The binder covered a largely helical face of a DUF982 domain-containing protein from an unclassified Mesorhizobium. This surface combined exposed leucine, valine and methionine side chains with polar and charged neighbours, and it extended onto adjoining loops. The binder was a 73-residue miniprotein. All structures and binding outcomes described here were computational predictions, not measurements.

Target sequence: MSIMWWNGRVPVRGDRVGIIEMVGDVQKASQKLLGWNLGGPRWAQAVQACMEALEGRITPDEARDAFREAAAEQGMYLPNLAVSPQVTLQ

Starting binder sequence: MTEEERAEALSAMLSELLEGIQERGVGSKDPELRRIVADLLASMRERIKKLPPKLRKRLMKQHDAVARAVRAN

Structure prediction before any mutation:
């Protein structure tokens, strides 16, 4: 099975209090999104972006950016733990 | 990524969505959230229709189970 890795990691809250997950690929991101509370427009956009990336219509990095925005919308994103080039360069 | 790998990824997404709806519901009092979920399911269905027949049949069964769960919750 081909993993659709993106550059860097997106740190999000894990399944339990105090657990942090570093999301680095499209497949994991799609599973995390759909395991969260069903959300608003950023969440919907991120699920669509993941499916488009799986089809090769957009890049994994584009899906990563959409996932990060959805994570922020859901209060799941942990920007202070971002060690990846994209988030860290801010 | 092969058609089989894409189908496997879509199947995992449908499983996660189903589990989430069964545990937390869809927010039956929120028409906008229900519309968002309906649009997502329609989008997933269009992608499933493009799969080869055996994969399409399997994933459509999963999709229909999610759709039923949305109506029930």
């Amino acid at each position: 099975m081909s993993i659709m890795w993106w550059n860097g990691r997106v740190p999000v809250r894990g399944d339990r209090v105090g657990i942090i997950e570093m999301v680095g690929d499209v497949q994991k991101a799609s599973q995390k999104l759909l395991g969260w509370n069903l959300g608003g427009p950023r969440w919907a956009q991120a699920v669509q972006a993941c499916m488009e990336a799986l089809e090769g219509r957009i890049t994994p990095d584009e899906a990563r950016d959409a996932f990060r925005e959805a994570a922020a919308e859901q209060g799941m994103y942990l920007p202070n733990l971002a060690v990846s080039p994209q988030v860290t360069l801010q | 990524m092969t058609e089989e790998e894409r189908a496997e990824a879509l199947s995992a997404m449908l499983s996660e969505l189903l589990e989430g709806i069964q545990e937390r519901g869809v927010g039956s009092k929120d028409p906008e959230l229900r519309r968002i979920v309906a649009d997502l399911l329609a989008s997933m269905r269009e992608r499933i229709k493009k799969l080869p027949p055996k994969l399409r049949k399997r994933l459509m069964k999963q999709h229909d189970a999610v759709a039923r769960a949305v109506r029930a919750n």

The starting binder laid its first two helices across this face, near target L34, V47, M51 and L54. Each trial mutated the binder and was compared with the working design, the best sequence up to that point.

Trial 1 combined M13F and E16D in the first helix. Binder M13 had packed against target S30, L34 and M51, and binder E16 against target Q31 and L34. The variant underperformed the starting design in silico by a wide margin. No reliable complex was predicted, so the effects of the rigid ring and the shorter acid could not be separated.

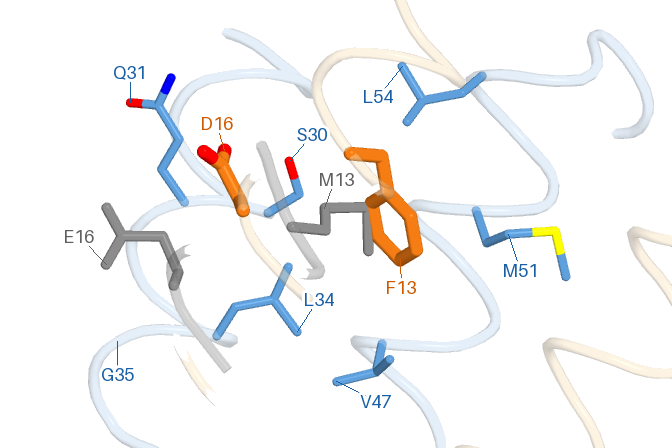
M13F and E16D near target S30, Q31, L34 and M51, with old side chains in gray, new ones in orange and target residues in blue. These views use one predicted model apiece and draw its polar contacts as dashes; the text goes by what most predictions agree on, which may be fewer bonds.

Trial 2 paired M13F with S28T, at a binder loop position that had no stable contact with the target. In silico, this pair also fell far short. T28 remained uninvolved, while F13 kept the methionine's partners and reached target V47 and L54. Binder L40 lost target W43, suggesting that accommodating the ring shifted the interface.

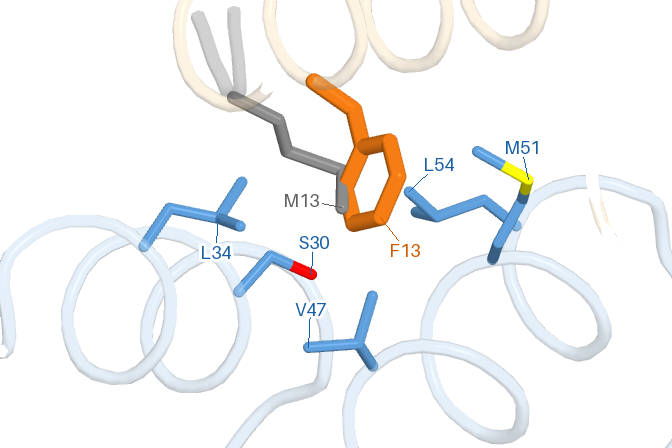
M13F among target S30, L34, V47, M51 and L54.

In trial 3, M13F was accompanied by L18M, whose original leucine made no lasting target contact. The result was a large underperformance in silico. The binder could not be placed with confidence, and suspicion fell on the recurring phenylalanine.

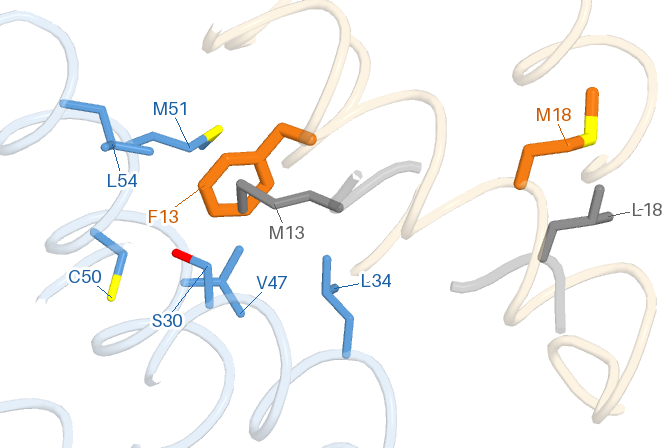
M13F and L18M with target S30, L34, C50 and M51.

Trial 4 tested M13F with A12R, replacing an alanine that only grazed target Q31. It underperformed heavily in silico, and the starting sequence remained the working design. Again no dependable pose emerged. Poor results with such different partner mutations suggested that the site around binder position 13 suited a flexible chain better than a ring.

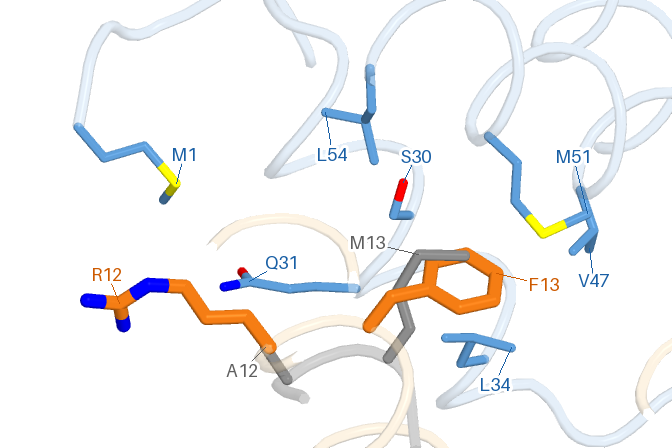
A12R and M13F near target S30, Q31, L34 and M51.

Trial 5 introduced E8I and R24I. Binder E8 had brushed target M1, while binder R24 had hydrogen-bonded to target N37 and the backbone of G35 and W36. The variant outperformed the working design in silico and replaced it. Neither isoleucine held a steady target contact, but binder R6 gained target M4 and binder L10 gained target L54. Releasing the arginine's hydrogen bonds may have let the helix settle differently, although either mutation could have been responsible.

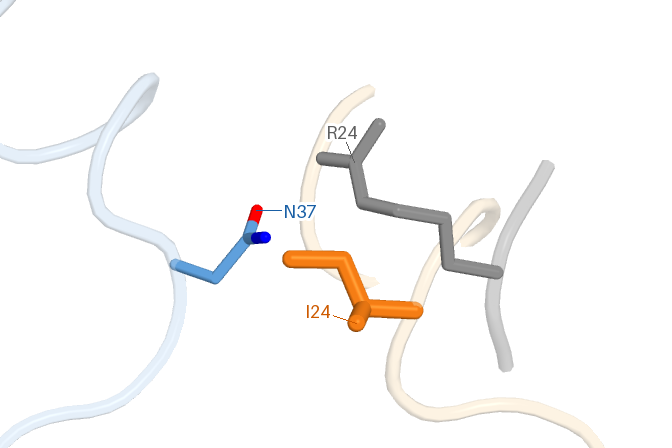
R24I beside target N37, with the old binder superimposed on the new pose.

Trial 6 made R6E and L33F. Binder R6 had rested on target M4 and L54, and binder L33, in the second helix, on target L38. A severe underperformance in silico followed, with no trustworthy pose. Glutamate shortened the side chain and may have been repelled by nearby target E55, but the added bulk of F33 was also a possible cause.

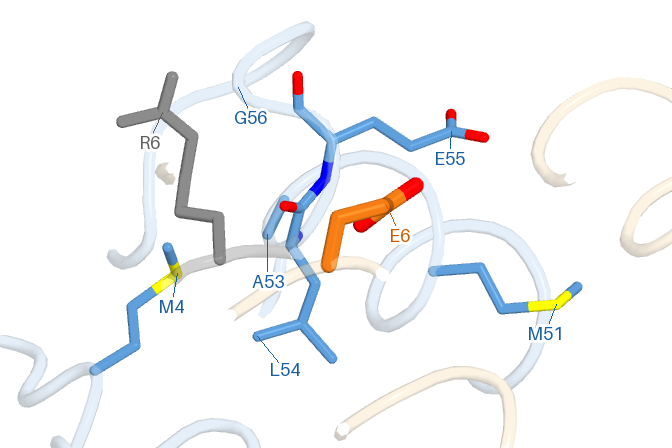
R6E near target M4, L54 and E55, with the variant superimposed on the earlier pose.

Trial 7 changed two arginines through R6V and R47N. Alongside the packing of R6, binder R47 had hydrogen-bonded to target Q48, lain against M51 and E55, and formed salt bridges with E52 and E55. The variant greatly underperformed in silico and yielded no confident placement. Both replacements were short and neutral, so they probably sacrificed reach as well as attraction to the target's acidic patch.

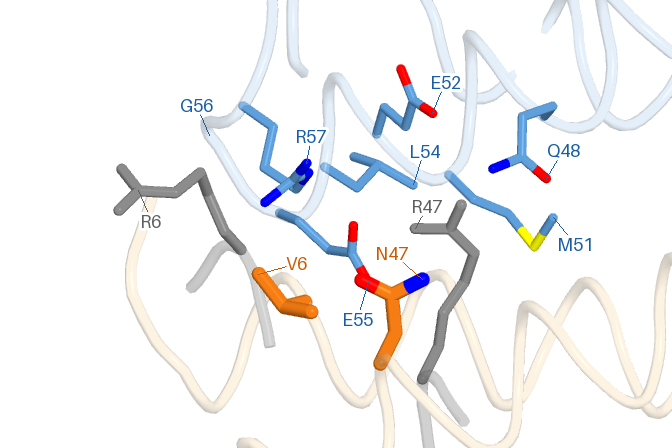
R6V and R47N near target Q48, E52, L54 and E55, with the variant superimposed on the earlier pose.

Trial 8 combined L33K and S43L, altering the leucine against target L38 and a serine hydrogen-bonded to target Q48. This pair underperformed in silico. K33 only skimmed target L38, and L43 packed against target Q48 and M51 without the hydrogen bond, while binder R47 lost its hold on M51. The new packing apparently did not repay these losses.

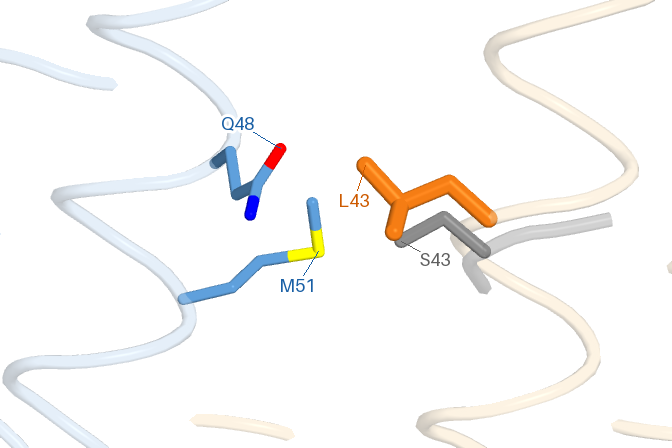
S43L beside target Q48 and M51.

Trial 9 introduced E16D and G20V. In the working design, binder E16 lightly touched target Q31 and L34, and binder G20 had no regular partner. The variant outperformed in silico and became the new working design. D16 grazed only target L34, and V20 made light contact with L34 and N37. Elsewhere, binder M1, M13 and L40 gained target I3, V47 and W43, respectively. Replacing glycine may have steadied the helix and added a small nonpolar surface, though the contribution of each mutation was unresolved.

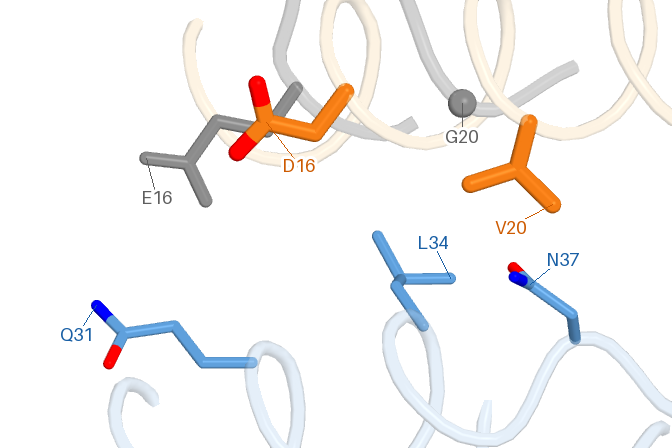
E16D and G20V near target Q31, L34 and N37.

Trial 10 applied M13F together with L17M. Binder M13 now sat among target S30, V47, C50, M51 and L54, and binder L17 lay on target L34. In silico, the variant underperformed markedly. F13 exchanged target C50 for L34, and M17 added target V47. The ring may have fitted less deeply than methionine, despite retaining most of its neighbours.

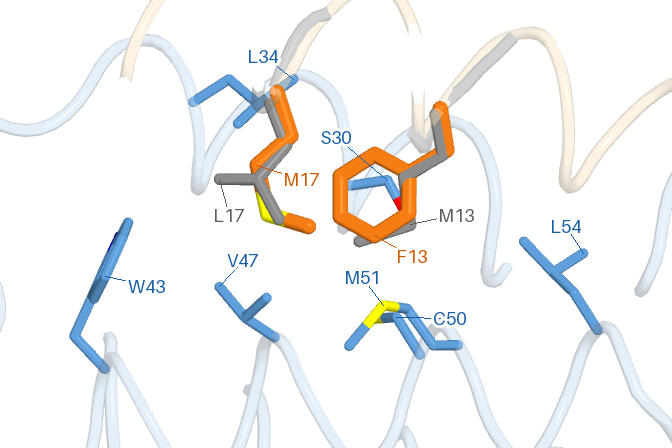
M13F and L17M with target L34, V47, C50 and M51.

Trial 11 tested M1W and I8L. Binder M1 had packed against target S2, I3 and M4, whereas binder I8 had no persistent contact. The working design outperformed this variant in silico. W1 kept the same partners and L8 stayed unengaged, but binder E5, R6 and L10 lost packing against target S2, M4 and L54, respectively. The bulky indole may have displaced the start of the helix.

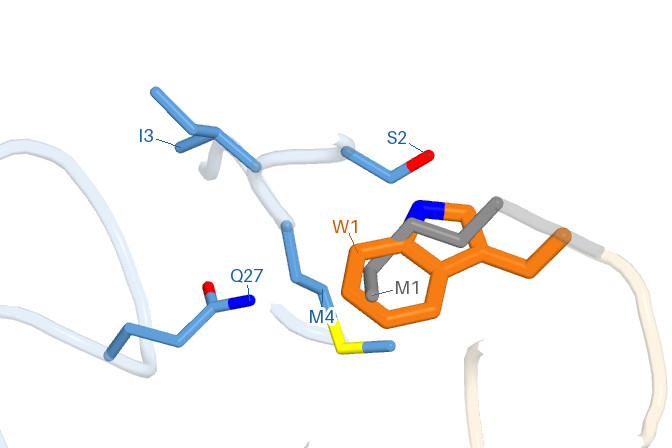
M1W beside target S2, I3 and M4.

Trial 12 joined M13F, at the central methionine, with I24R, at an isoleucine that by then touched target N37. The combination underperformed in silico by a large amount. F13 lacked the methionine's contacts with target V47, C50 and L54, while R24 hydrogen-bonded to the backbone of target L34 and W36. Those bonds seemingly could not offset the poorer central packing, and may themselves have pulled the helix aside.

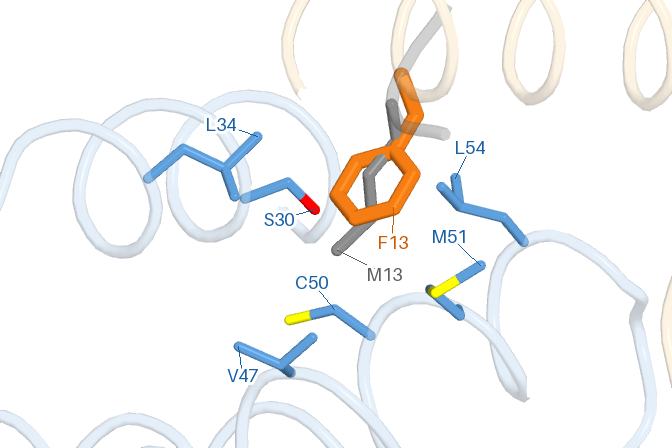
M13F among target S30, L34, V47, C50, M51 and L54.

Trial 13 made R6Y and I24N, changing the residue against target M4 and L54 and the one against target N37. It substantially underperformed in silico. Y6 kept target L54 and hydrogen-bonded to E55 but left M4, and N24 hydrogen-bonded to target N37. Binder M1 also moved from target S2 and I3 to L54, suggesting that the new polar contacts came with a less favorable seating.

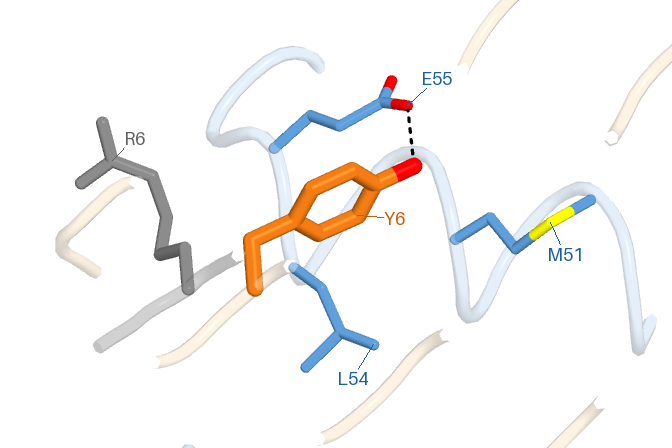
R6Y near target M51, L54 and E55, with the old binder superimposed on the new pose.

Trial 14 combined D16W and R47H. Binder D16 had only a glancing contact with target L34, while binder R47 bridged target E52 and E55, close to the like-charged target R57. The variant underperformed sharply in silico, and no credible pose was obtained. A mostly neutral histidine would be expected to give up the salt bridges, and tryptophan may have crowded target L34.

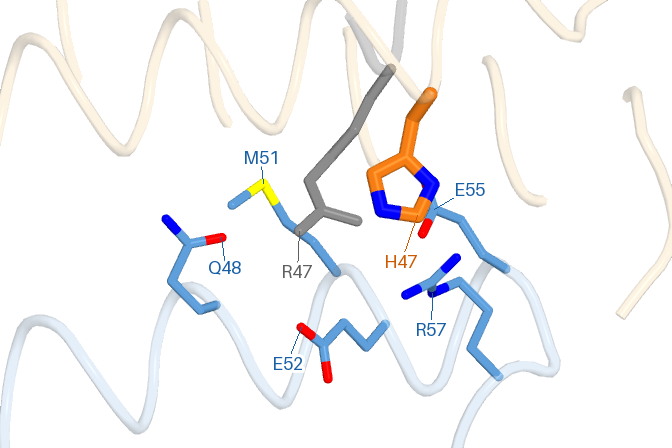
R47H near target Q48, E52, E55 and R57, with the variant superimposed on the earlier pose.

Trial 15 introduced I8Q and A9T. Binder I8 had no steady partner, and binder A9 just reached target Q27 and L54. The variant performed about level with the working design in silico and was not carried forward. Q8 remained free, suggesting that this position did not need to be hydrophobic. T9 packed more fully against target Q27 and L54, but binder M13 lost L54, so the changes may have cancelled.

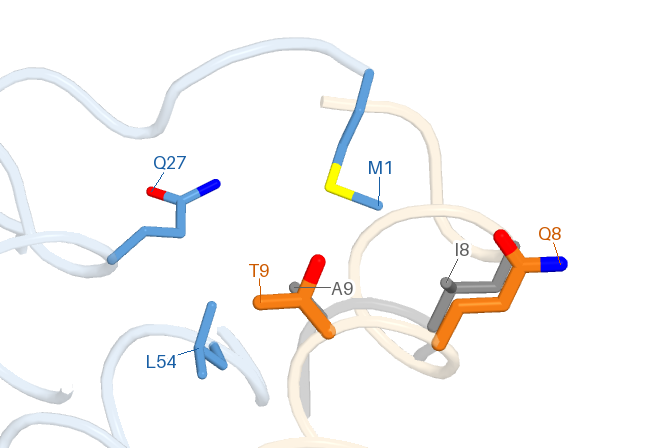
I8Q and A9T near target M1, Q27 and L54.

Trial 16 made I8E and I24R, restoring the starting residues at the unengaged position and the one beside target N37. In silico, the reversion underperformed by a wide margin. E8 brushed target M1 and R24 hydrogen-bonded to target N37, while binder M1 lost target S2 and I3 and binder R6 lost target M4. This supported the value of the isoleucine pair. The apparent tolerance for glutamine at position 8 pointed toward position 24, although a penalty for glutamate remained possible.

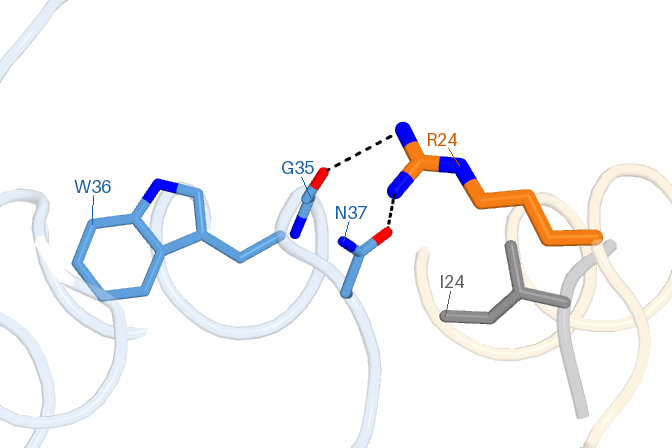
I24R near target G35, W36 and N37, with the old binder superimposed on the new pose.

Trial 17 paired D39W with R47H. Binder D39 had no consistent target contact, in contrast to the salt-bridging R47. The variant underperformed in silico. W39 reached target A44, and H47 hydrogen-bonded to target Q48 and E55 and still packed on M51, but both salt bridges disappeared. Neutral hydrogen bonds thus appeared to be an incomplete substitute for charge pairing.

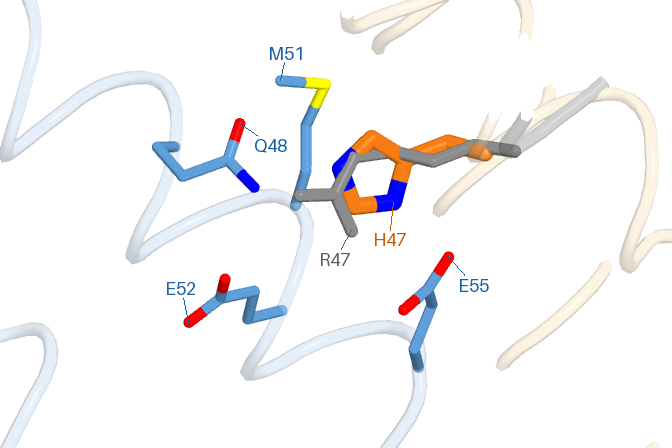
R47H with target Q48, M51, E52 and E55.

Trial 18 tested R6Q and R47P, replacing the arginines over target M4 and L54 and over the acidic patch. This variant underperformed in silico as well. Q6 packed against target L54 and E55 and hydrogen-bonded to their backbone, but lost M4. P47 retained only packing against target E55. The missing salt bridges were a likely cost, and proline may also have strained the second helix.

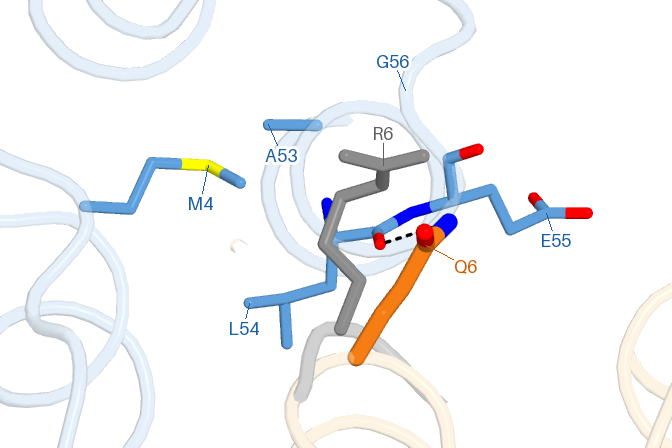
R6Q near target M4, L54 and E55.

The best design overall came from trial 9 and carried E8I, E16D, G20V and R24I. It far outperformed the starting sequence in silico, and its interface was predicted with confidence.

Final binder sequence: MTEEERAIALSAMLSDLLEVIQEIGVGSKDPELRRIVADLLASMRERIKKLPPKLRKRLMKQHDAVARAVRAN

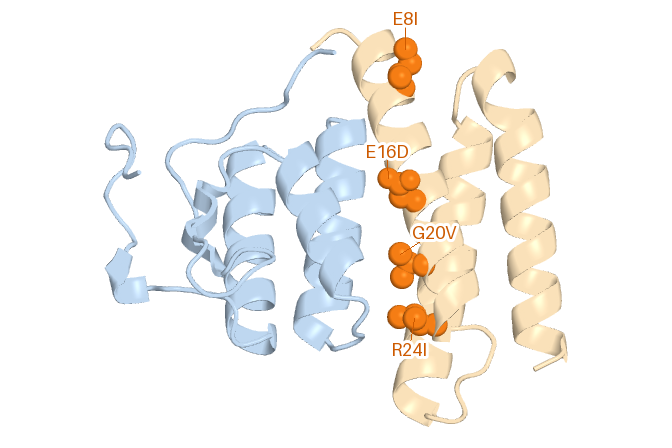
The final complex, with the target in pale blue, the binder in pale orange and side chains that differ from the start as orange spheres.

For this target, the predictions favored a flexible nonpolar side chain at the centre of the interface, with binder M13 among target S30, V47, C50, M51 and L54. Binder L10, L17 and L40 surrounded it, covering target L54, L34 and W43, respectively. They also favored a long cation at binder position 47 to pair with target E52 and E55, and a small polar residue at position 43 for target Q48. At one end, binder M1, E5 and R6 held the target's N-terminal segment, with R6 spanning target M4 and L54. At the other, the preferred design had aliphatic V20 and I24 near target N37, together with a short D16.

The predictions argued against phenylalanine at binder position 13, replacement of R6 or R47, and arginine or asparagine at position 24, and more tentatively against tryptophan at position 1. Because mutations were always tested in pairs, these preferences were inferred from patterns across trials. Overall, the modelled interface appeared to depend more on well-seated nonpolar packing and the R47 salt bridges than on extra bulk or additional hydrogen bonds.